Scientist: How does a small binder cover exposed hydrophobic side chains on a helical surface while satisfying the charges around them? That is the problem at this site on the translin-associated protein X homolog from Schizosaccharomyces pombe.

The target sequence is: MEEEFLSFKNFLQEDQDKREKIIRLSREITIQSKRMIFLLHQTSSSDGFPLPKDFDRTSIFEKKIHKELESLKRELAGLNADKFSSACTHGLQEYVEAVTFKFWLQTGTLLSCKDSSFRISINFIDYVLGVCDMTGEIMRFLVTNGSKFSVQQLTQQVKFLRGLHKNCSEIEHLPSKVKSELQQKLSVMENSISKVEGICYSKILREADKRYLNLEVDTATPPEEKRLRST

The starting minibinder is: MIEERLEKFLESAKEYSEEEKEIIIRVFEREYGLSPELKEILKELLSADEDDIKEALKILRRLR

A model of the two together, with the target as the first chain:
Amino acid sequence: MEEEFLSFKNFLQEDQDKREKIIRLSREITIQSKRMIFLLHQTSSSDGFPLPKDFDRTSIFEKKIHKELESLKRELAGLNADKFSSACTHGLQEYVEAVTFKFWLQTGTLLSCKDSSFRISINFIDYVLGVCDMTGEIMRFLVTNGSKFSVQQLTQQVKFLRGLHKNCSEIEHLPSKVKSELQQKLSVMENSISKVEGICYSKILREADKRYLNLEVDTATPPEEKRLRST
Amino acid sequence: MIEERLEKFLESAKEYSEEEKEIIIRVFEREYGLSPELKEILKELLSADEDDIKEALKILRRLR
Repeated sequence: MEEEFLSFKNFLQEDQDKREKIIRLSREITIQSKRMIFLLHQTSSSDGFPLPKDFDRTSIFEKKIHKELESLKRELAGLNADKFSSACTHGLQEYVEAVTFKFWLQTGTLLSCKDSSFRISINFIDYVLGVCDMTGEIMRFLVTNGSKFSVQQLTQQVKFLRGLHKNCSEIEHLPSKVKSELQQKLSVMENSISKVEGICYSKILREADKRYLNLEVDTATPPEEKRLRST
Repeated sequence: MIEERLEKFLESAKEYSEEEKEIIIRVFEREYGLSPELKEILKELLSADEDDIKEALKILRRLR
């Protein structure tokens, strides 16, 4: 009787020790992923777009993340992945955000959740939520660097972002907590897309204004006082 | 105003890609609070042929 209860106590303590280790690994992955994202914004703003395929300035953070992911894989082996998923979901979502943002800077496209670039198996929910957050990084990059993009480039990105929003909004059979979190991220994403659309619209309007002004300059008749639209 | 912006877009309608038209329509809807019916009319105008656009421009220029 007493020996059985001691065995239960030891099992629960080992379980708690493993959970605490997974939480620490997730926090370190989060920190290094945020540092990677910050550096990507700084470097790509000055180095231009697209980011080179052989870009290696984030390698110091990626190496740290990969070591932490190897440790995490060992702790999540077997049935532990399901048991401890809540302890590392935040770190894995930030990792997805960092890796997919780098890939988008290099290619203008979405890195597949099945791609070998992911150094750990990413569950569908963590991938989707991380990609939703990554679209905020896309919006931030496009707004900050808007003068460097053509209307065609911006319309292509609006189409890409609207497609992601639609695909995520059509996901069914989610647990209610996850569905609520996704709906909140989709609302933030809609605001992000609206900002990119606004930048694109302002460029379209300025190009229309330029065509109008050039036509008036080419005429022999002095133009009347005209109202130009402000953005 | 809305009439001036619409006039400028209709004058350049043939220059816009389908993706550009979609953005114009969504931003217009958002900025001016277009009803679903007015949104569809705008969509049809931006894709209309030259003769229909000329008639629409005549109507717009008559609106004070």

Colleague: The interfaces are modelled and the binding effects predicted from them, so nothing here is measured. The binder has 64 residues, so any higher number belongs to the target. Its first helix sets Phe9 against target Tyr201, Ile204 and Leu205. Its second tucks Ile23 beside Val158 and Cys200, while Arg26 and Arg30 pair with Glu197.

Scientist: What happens with Tyr16 to Trp, Glu19 to Ala, Ile23 to Phe and Arg30 to Asn together?

Colleague: Predicted affinity is lower, so the starting design remains our baseline. There, Tyr16 touches target Ile204, and Glu19 and Arg30 form salt bridges with Lys159 and Glu197. The variant removes both charges and enlarges two side chains, but it has no reliable pose, and no single mutation can be blamed.

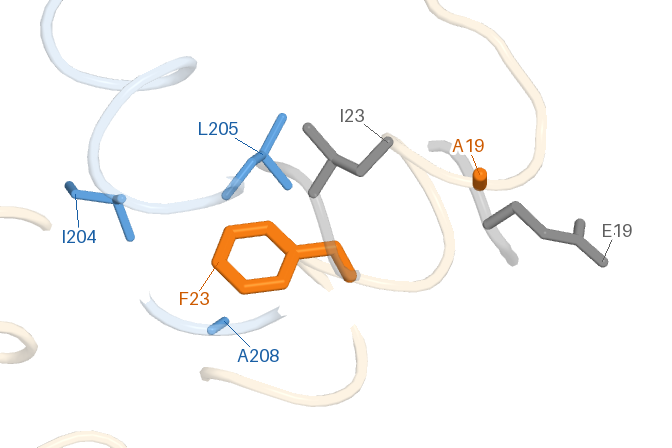
Ile23 to Phe and Glu19 to Ala, with the old binder overlaid on the new pose: old side chains gray, new ones orange, and target Ile204, Leu205 and Ala208 blue. Throughout, dashed lines are the polar contacts of just the one model drawn; the discussion ignores those that don't recur across predictions.

Scientist: And Glu3 to Phe?

Colleague: Predicted affinity is about the same, and Glu3 stays. Neither side chain at this first-helix position makes lasting contact with the target.

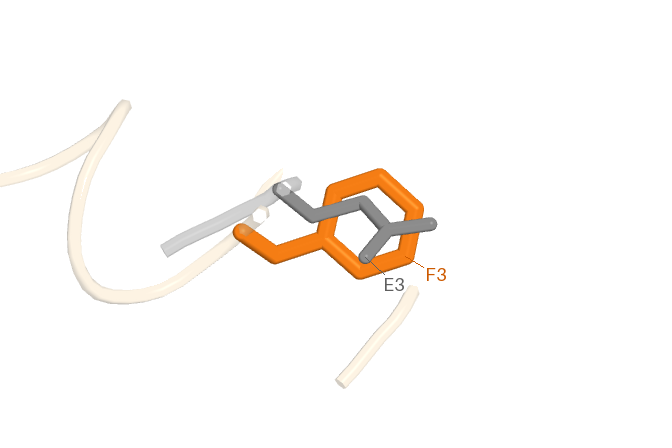
Glu3 to Phe, with no target residue close enough to draw.

Scientist: What about Glu20 to Gln?

Colleague: This variant has higher predicted affinity and becomes the baseline. On the second helix, Gln20 keeps the contacts with target Val151 and Ile204 and adds Thr155, while binder Glu31 gains a hydrogen bond to Tyr201. A neutral amide probably costs less than a carboxylate to bury beside hydrophobic groups.

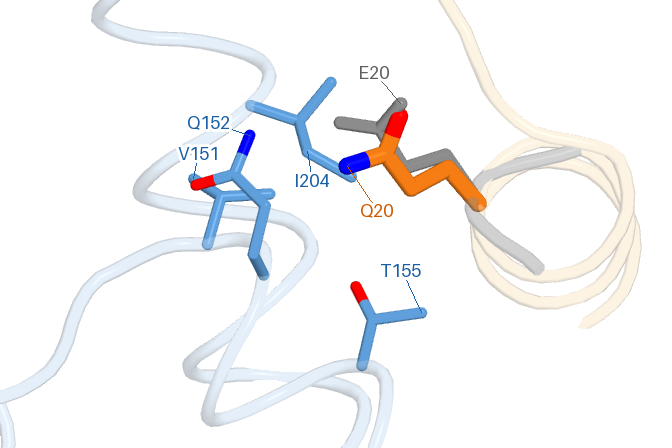
Glu20 to Gln beside target Val151, Gln152, Thr155 and Ile204.

Scientist: Suppose we combine Lys8 to His, Ile23 to Glu and Arg62 to His?

Colleague: Predicted affinity is far lower, and none is kept. In the baseline, Lys8 pairs with target Asp209, Ile23 sits against Thr155, Val158, Glu197 and Cys200, and Arg62 has no stable partner. Burying an acid beside Glu197 is a plausible cause, but the pose is uncertain and the mutations come together.

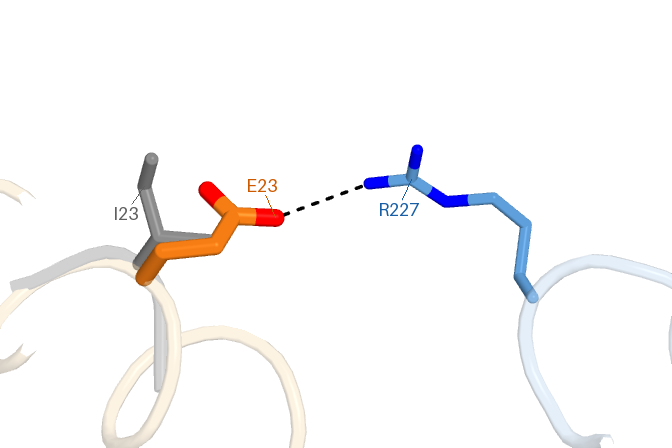
Ile23 to Glu with target Arg227, the old binder overlaid on the new pose.

Scientist: How does Arg5 to Glu fare?

Colleague: Predicted affinity is higher, so Glu5 joins the baseline. Like the arginine, it rests on target Leu205, but it also hydrogen-bonds to Tyr201, which loses its bond to binder Glu31. Binder Ile24 and Phe28 now touch that ring, suggesting a closer fit around it.

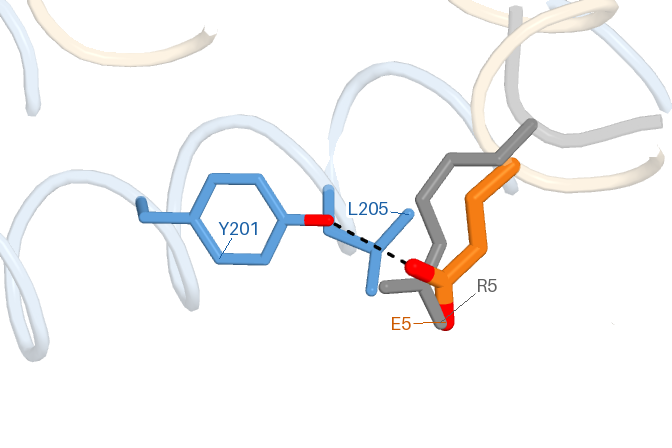
Arg5 to Glu beside target Tyr201 and Leu205.

Scientist: And Arg30 to Ser?

Colleague: That gives far lower predicted affinity, so Arg30 stays. From the second helix, arginine forms a salt bridge with target Glu197 and hydrogen-bonds to the side chain and backbone of Ser194. Serine keeps none of this, presumably because it is too short and uncharged.

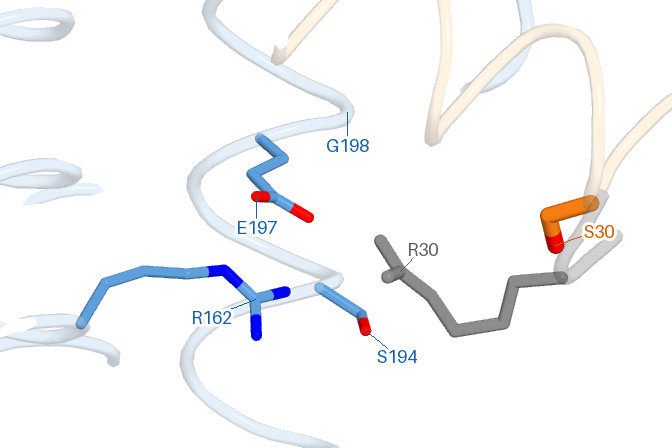
Arg30 to Ser with target Arg162, Ser194, Glu197 and Gly198.

Scientist: What does Glu5 to Leu do?

Colleague: It leaves predicted affinity essentially unchanged, and Glu5 is retained. Leucine still meets target Leu205 but cannot hydrogen-bond to Tyr201. The earlier gain may therefore owe more to removing arginine than to that bond, though new contacts from binder Glu11 could be compensating.

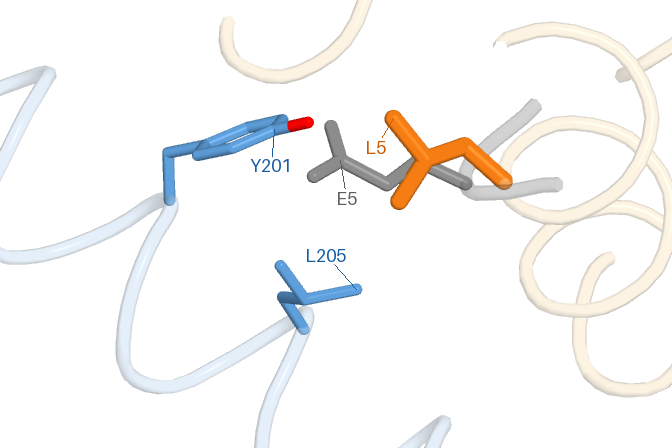
Glu5 to Leu beside target Tyr201 and Leu205.

Scientist: What about Lys8 to Ile?

Colleague: Predicted affinity is lower, and the baseline holds. This first-helix lysine pairs with target Asp209 and touches Tyr212, whereas isoleucine lies against Leu205, Ala208 and Asp209. In this background, the new packing apparently does not repay the lost salt bridge.

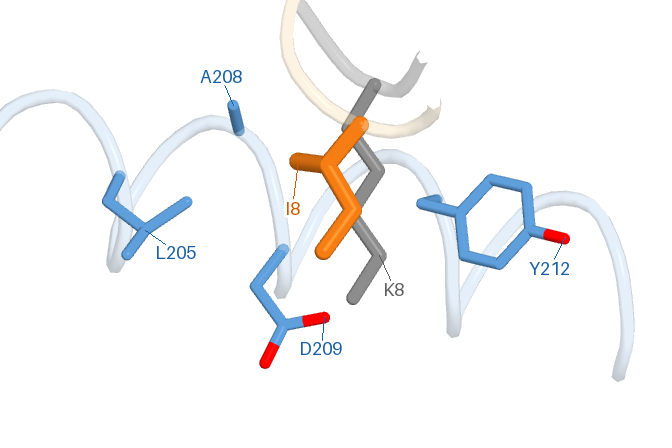
Lys8 to Ile with target Leu205, Ala208, Asp209 and Tyr212.

Scientist: And Ser12 to Tyr, a turn further along?

Colleague: There is little change in predicted affinity, so Ser12 stays. Serine only grazes target Arg211, while tyrosine reaches Ala208, Arg211 and Tyr212 and hydrogen-bonds to the backbone there. Losses elsewhere may cancel this, since binder Gln20 leaves Val151 and Ile24 leaves Tyr201.

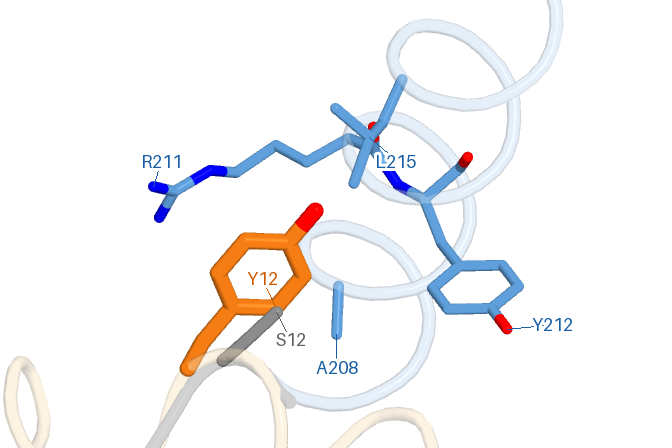
Ser12 to Tyr with target Ala208, Arg211, Tyr212 and Leu215.

Scientist: How about Gln20 to Met?

Colleague: With methionine, predicted affinity is lower, so Gln20 remains. Both touch target Val151, Thr155 and Ile204, so the local contacts do not explain it. Taken with the glutamate result, this position seems to prefer a side chain that is neutral yet polar.

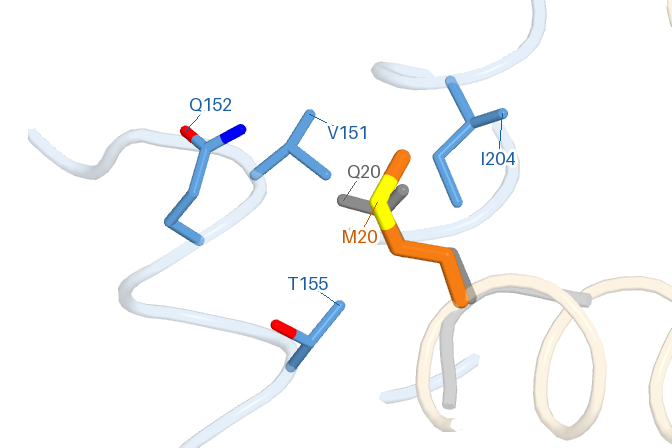
Gln20 to Met beside target Val151, Gln152, Thr155 and Ile204.

Scientist: And Ile23 to Leu?

Colleague: Predicted affinity is lower, and Ile23 stays. Leucine keeps target Val158, Glu197 and Cys200 but trades Thr155 for Tyr201, which binder Ile24 no longer touches. Since the two side chains are isomers, the position of the branch probably matters.

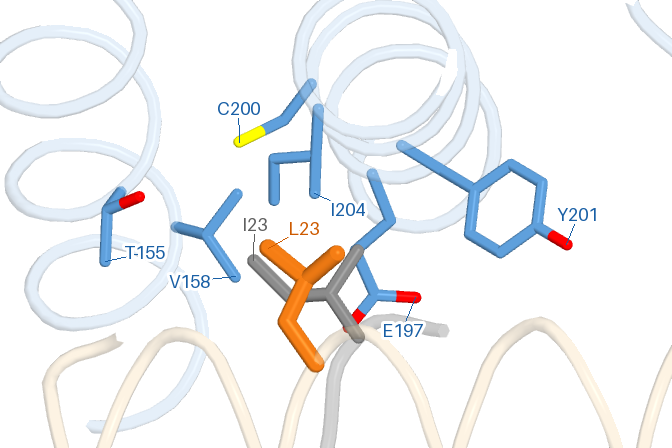
Ile23 to Leu among target Thr155, Val158, Glu197, Cys200, Tyr201 and Ile204.

Scientist: What comes of Gln20 to Phe, Ile24 to Val, Arg26 to Lys and Arg30 to His?

Colleague: Far lower predicted affinity, and all are dropped. The baseline residues line the second helix, covering target Val151, Tyr201 and Ile204 and pairing with Glu197. The variant cannot be placed reliably. Losing Arg30 may contribute, given the serine result, but its share cannot be separated.

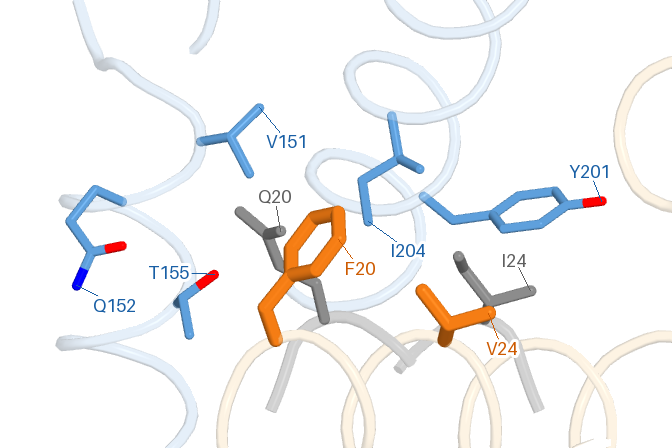
Gln20 to Phe and Ile24 to Val with target Val151, Gln152, Thr155, Tyr201 and Ile204.

Scientist: What about Met1 to Gly, Lys8 to Ile, Tyr16 to Lys and Glu31 to Lys?

Colleague: Together they give higher predicted affinity and form the new baseline. Position 1 stays out of contact, and Ile8 again trades the salt bridge for packing on target Leu205, Ala208 and Asp209. In the loop, Lys16 touches Ile204 as tyrosine does. Lys31 brushes Tyr201, and binder Glu15 gains a salt bridge with Arg211. Since Ile8 alone is unfavorable, the other mutations presumably offset it or change its setting.

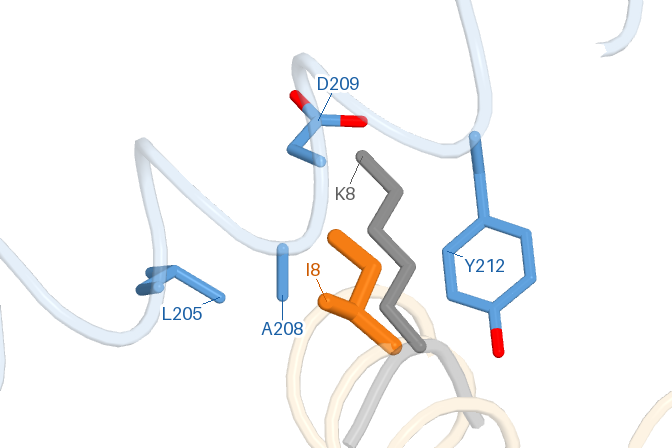
Lys8 to Ile with target Leu205, Ala208, Asp209 and Tyr212.

Scientist: And Ile59 to Thr?

Colleague: Predicted affinity hardly moves, so the baseline stands. Neither residue at this fourth-helix position engages the target, although binder Val27 gains contact with Gly198 and Ile8 loses some packing.

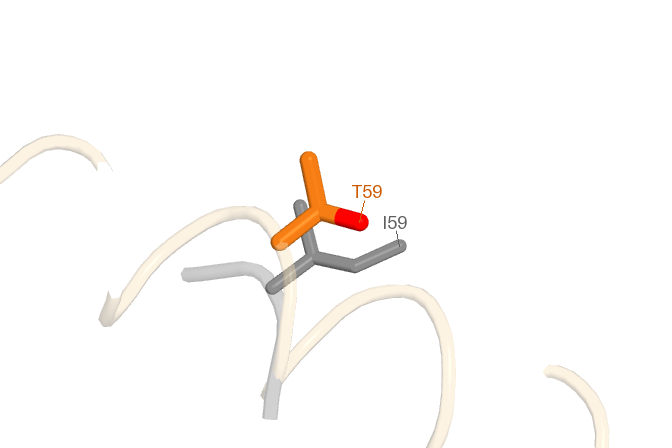
Ile59 to Thr, with no target residue close enough to draw.

Scientist: How about Lys14 to Leu, Glu19 to Asp, Ile25 to Val and Leu42 to Ile?

Colleague: The variant has similar predicted affinity and is not adopted. Asp19 preserves the salt bridge with target Lys159, suggesting that either acid can serve. The other three positions lie outside the interface.

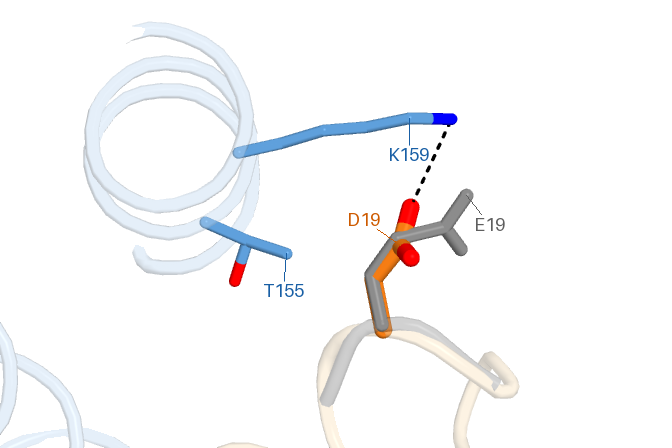
Glu19 to Asp beside target Thr155 and Lys159.

Scientist: And Glu11 to Ala, Lys16 to Tyr and Val27 to Thr?

Colleague: Predicted affinity is again about level, leaving the baseline in place. Positions 11 and 16 still touch target Tyr212 and Ile204, respectively, while Thr27 keeps Tyr201 but loses Glu197. At Arg211, a new hydrogen bond from binder Ser12 may help balance the lost Glu15 salt bridge.

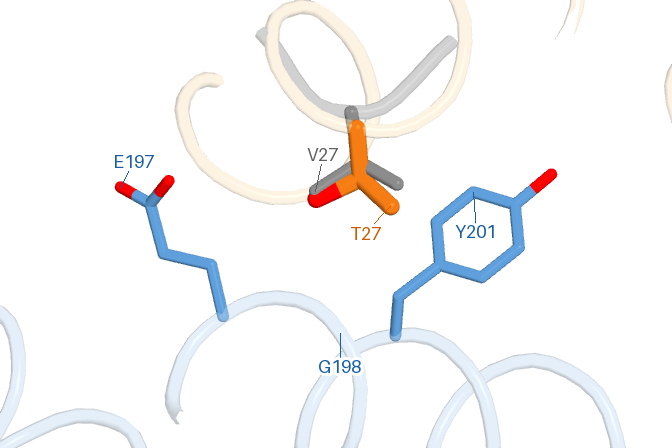
Val27 to Thr beside target Glu197, Gly198 and Tyr201.

Scientist: What happens with Glu3 to Leu, Ile25 to Val and Ile59 to Thr?

Colleague: Predicted affinity is slightly higher, and all three are kept. None touches the target steadily, before or after. Binder Val27 gains contact with Gly198, but it also does so with Ile59 to Thr alone, so the contacts leave this small gain unexplained.

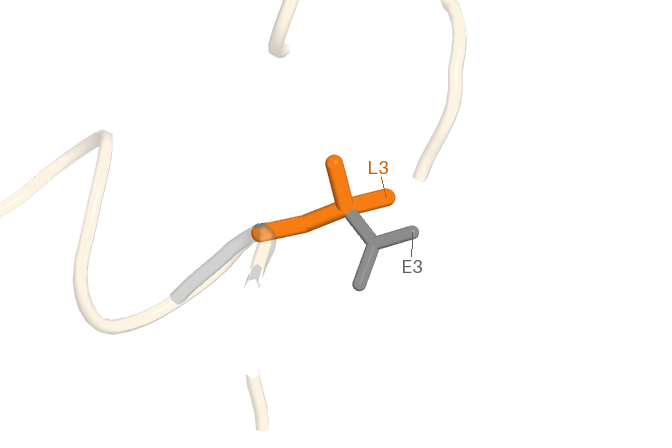
Glu3 to Leu, with no target residue close enough to draw.

Scientist: Which design comes out best overall?

Colleague: That last variant, with a confidently modelled interface and far higher predicted affinity than the start. It carries Gly1, Leu3, Glu5, Ile8, Lys16, Gln20, Val25, Lys31 and Thr59.

Its sequence is: GILEELEIFLESAKEKSEEQKEIIVRVFERKYGLSPELKEILKELLSADEDDIKEALKTLRRLR

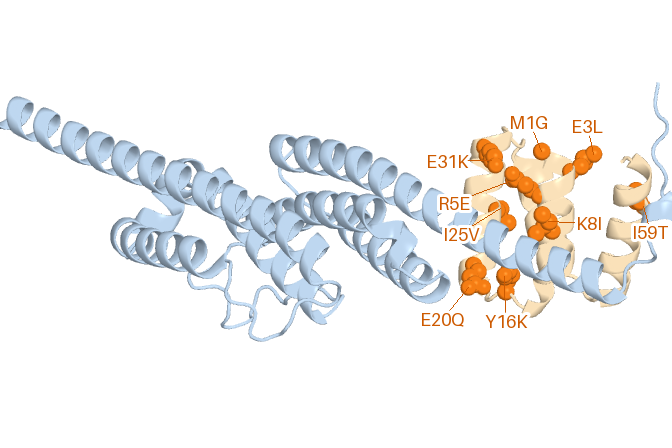
The final complex, with the target pale blue, the binder pale orange and side chains that differ from the start as orange spheres.

Scientist: So what does this target want from a binder?

Colleague: On the second helix, the predictions favor a neutral, polar Gln20 against target Val151, Thr155 and Ile204, a beta-branched Ile23 against Val158 and Cys200, and a long, positive Arg30 reaching Ser194 and Glu197. An acid at 19 pairs with Lys159, and Arg26 with Glu197.

On the first helix, they favor glutamate or leucine over arginine at 5, beside target Leu205. Phe9 covers Tyr201, Ile204 and Leu205, though no variant tests it, and Ile8 appears in an improved design only alongside other mutations. The predictions argue against shortening Arg30, replacing Ile23 even with leucine, putting glutamate or methionine at 20, or assuming that extra contacts will help.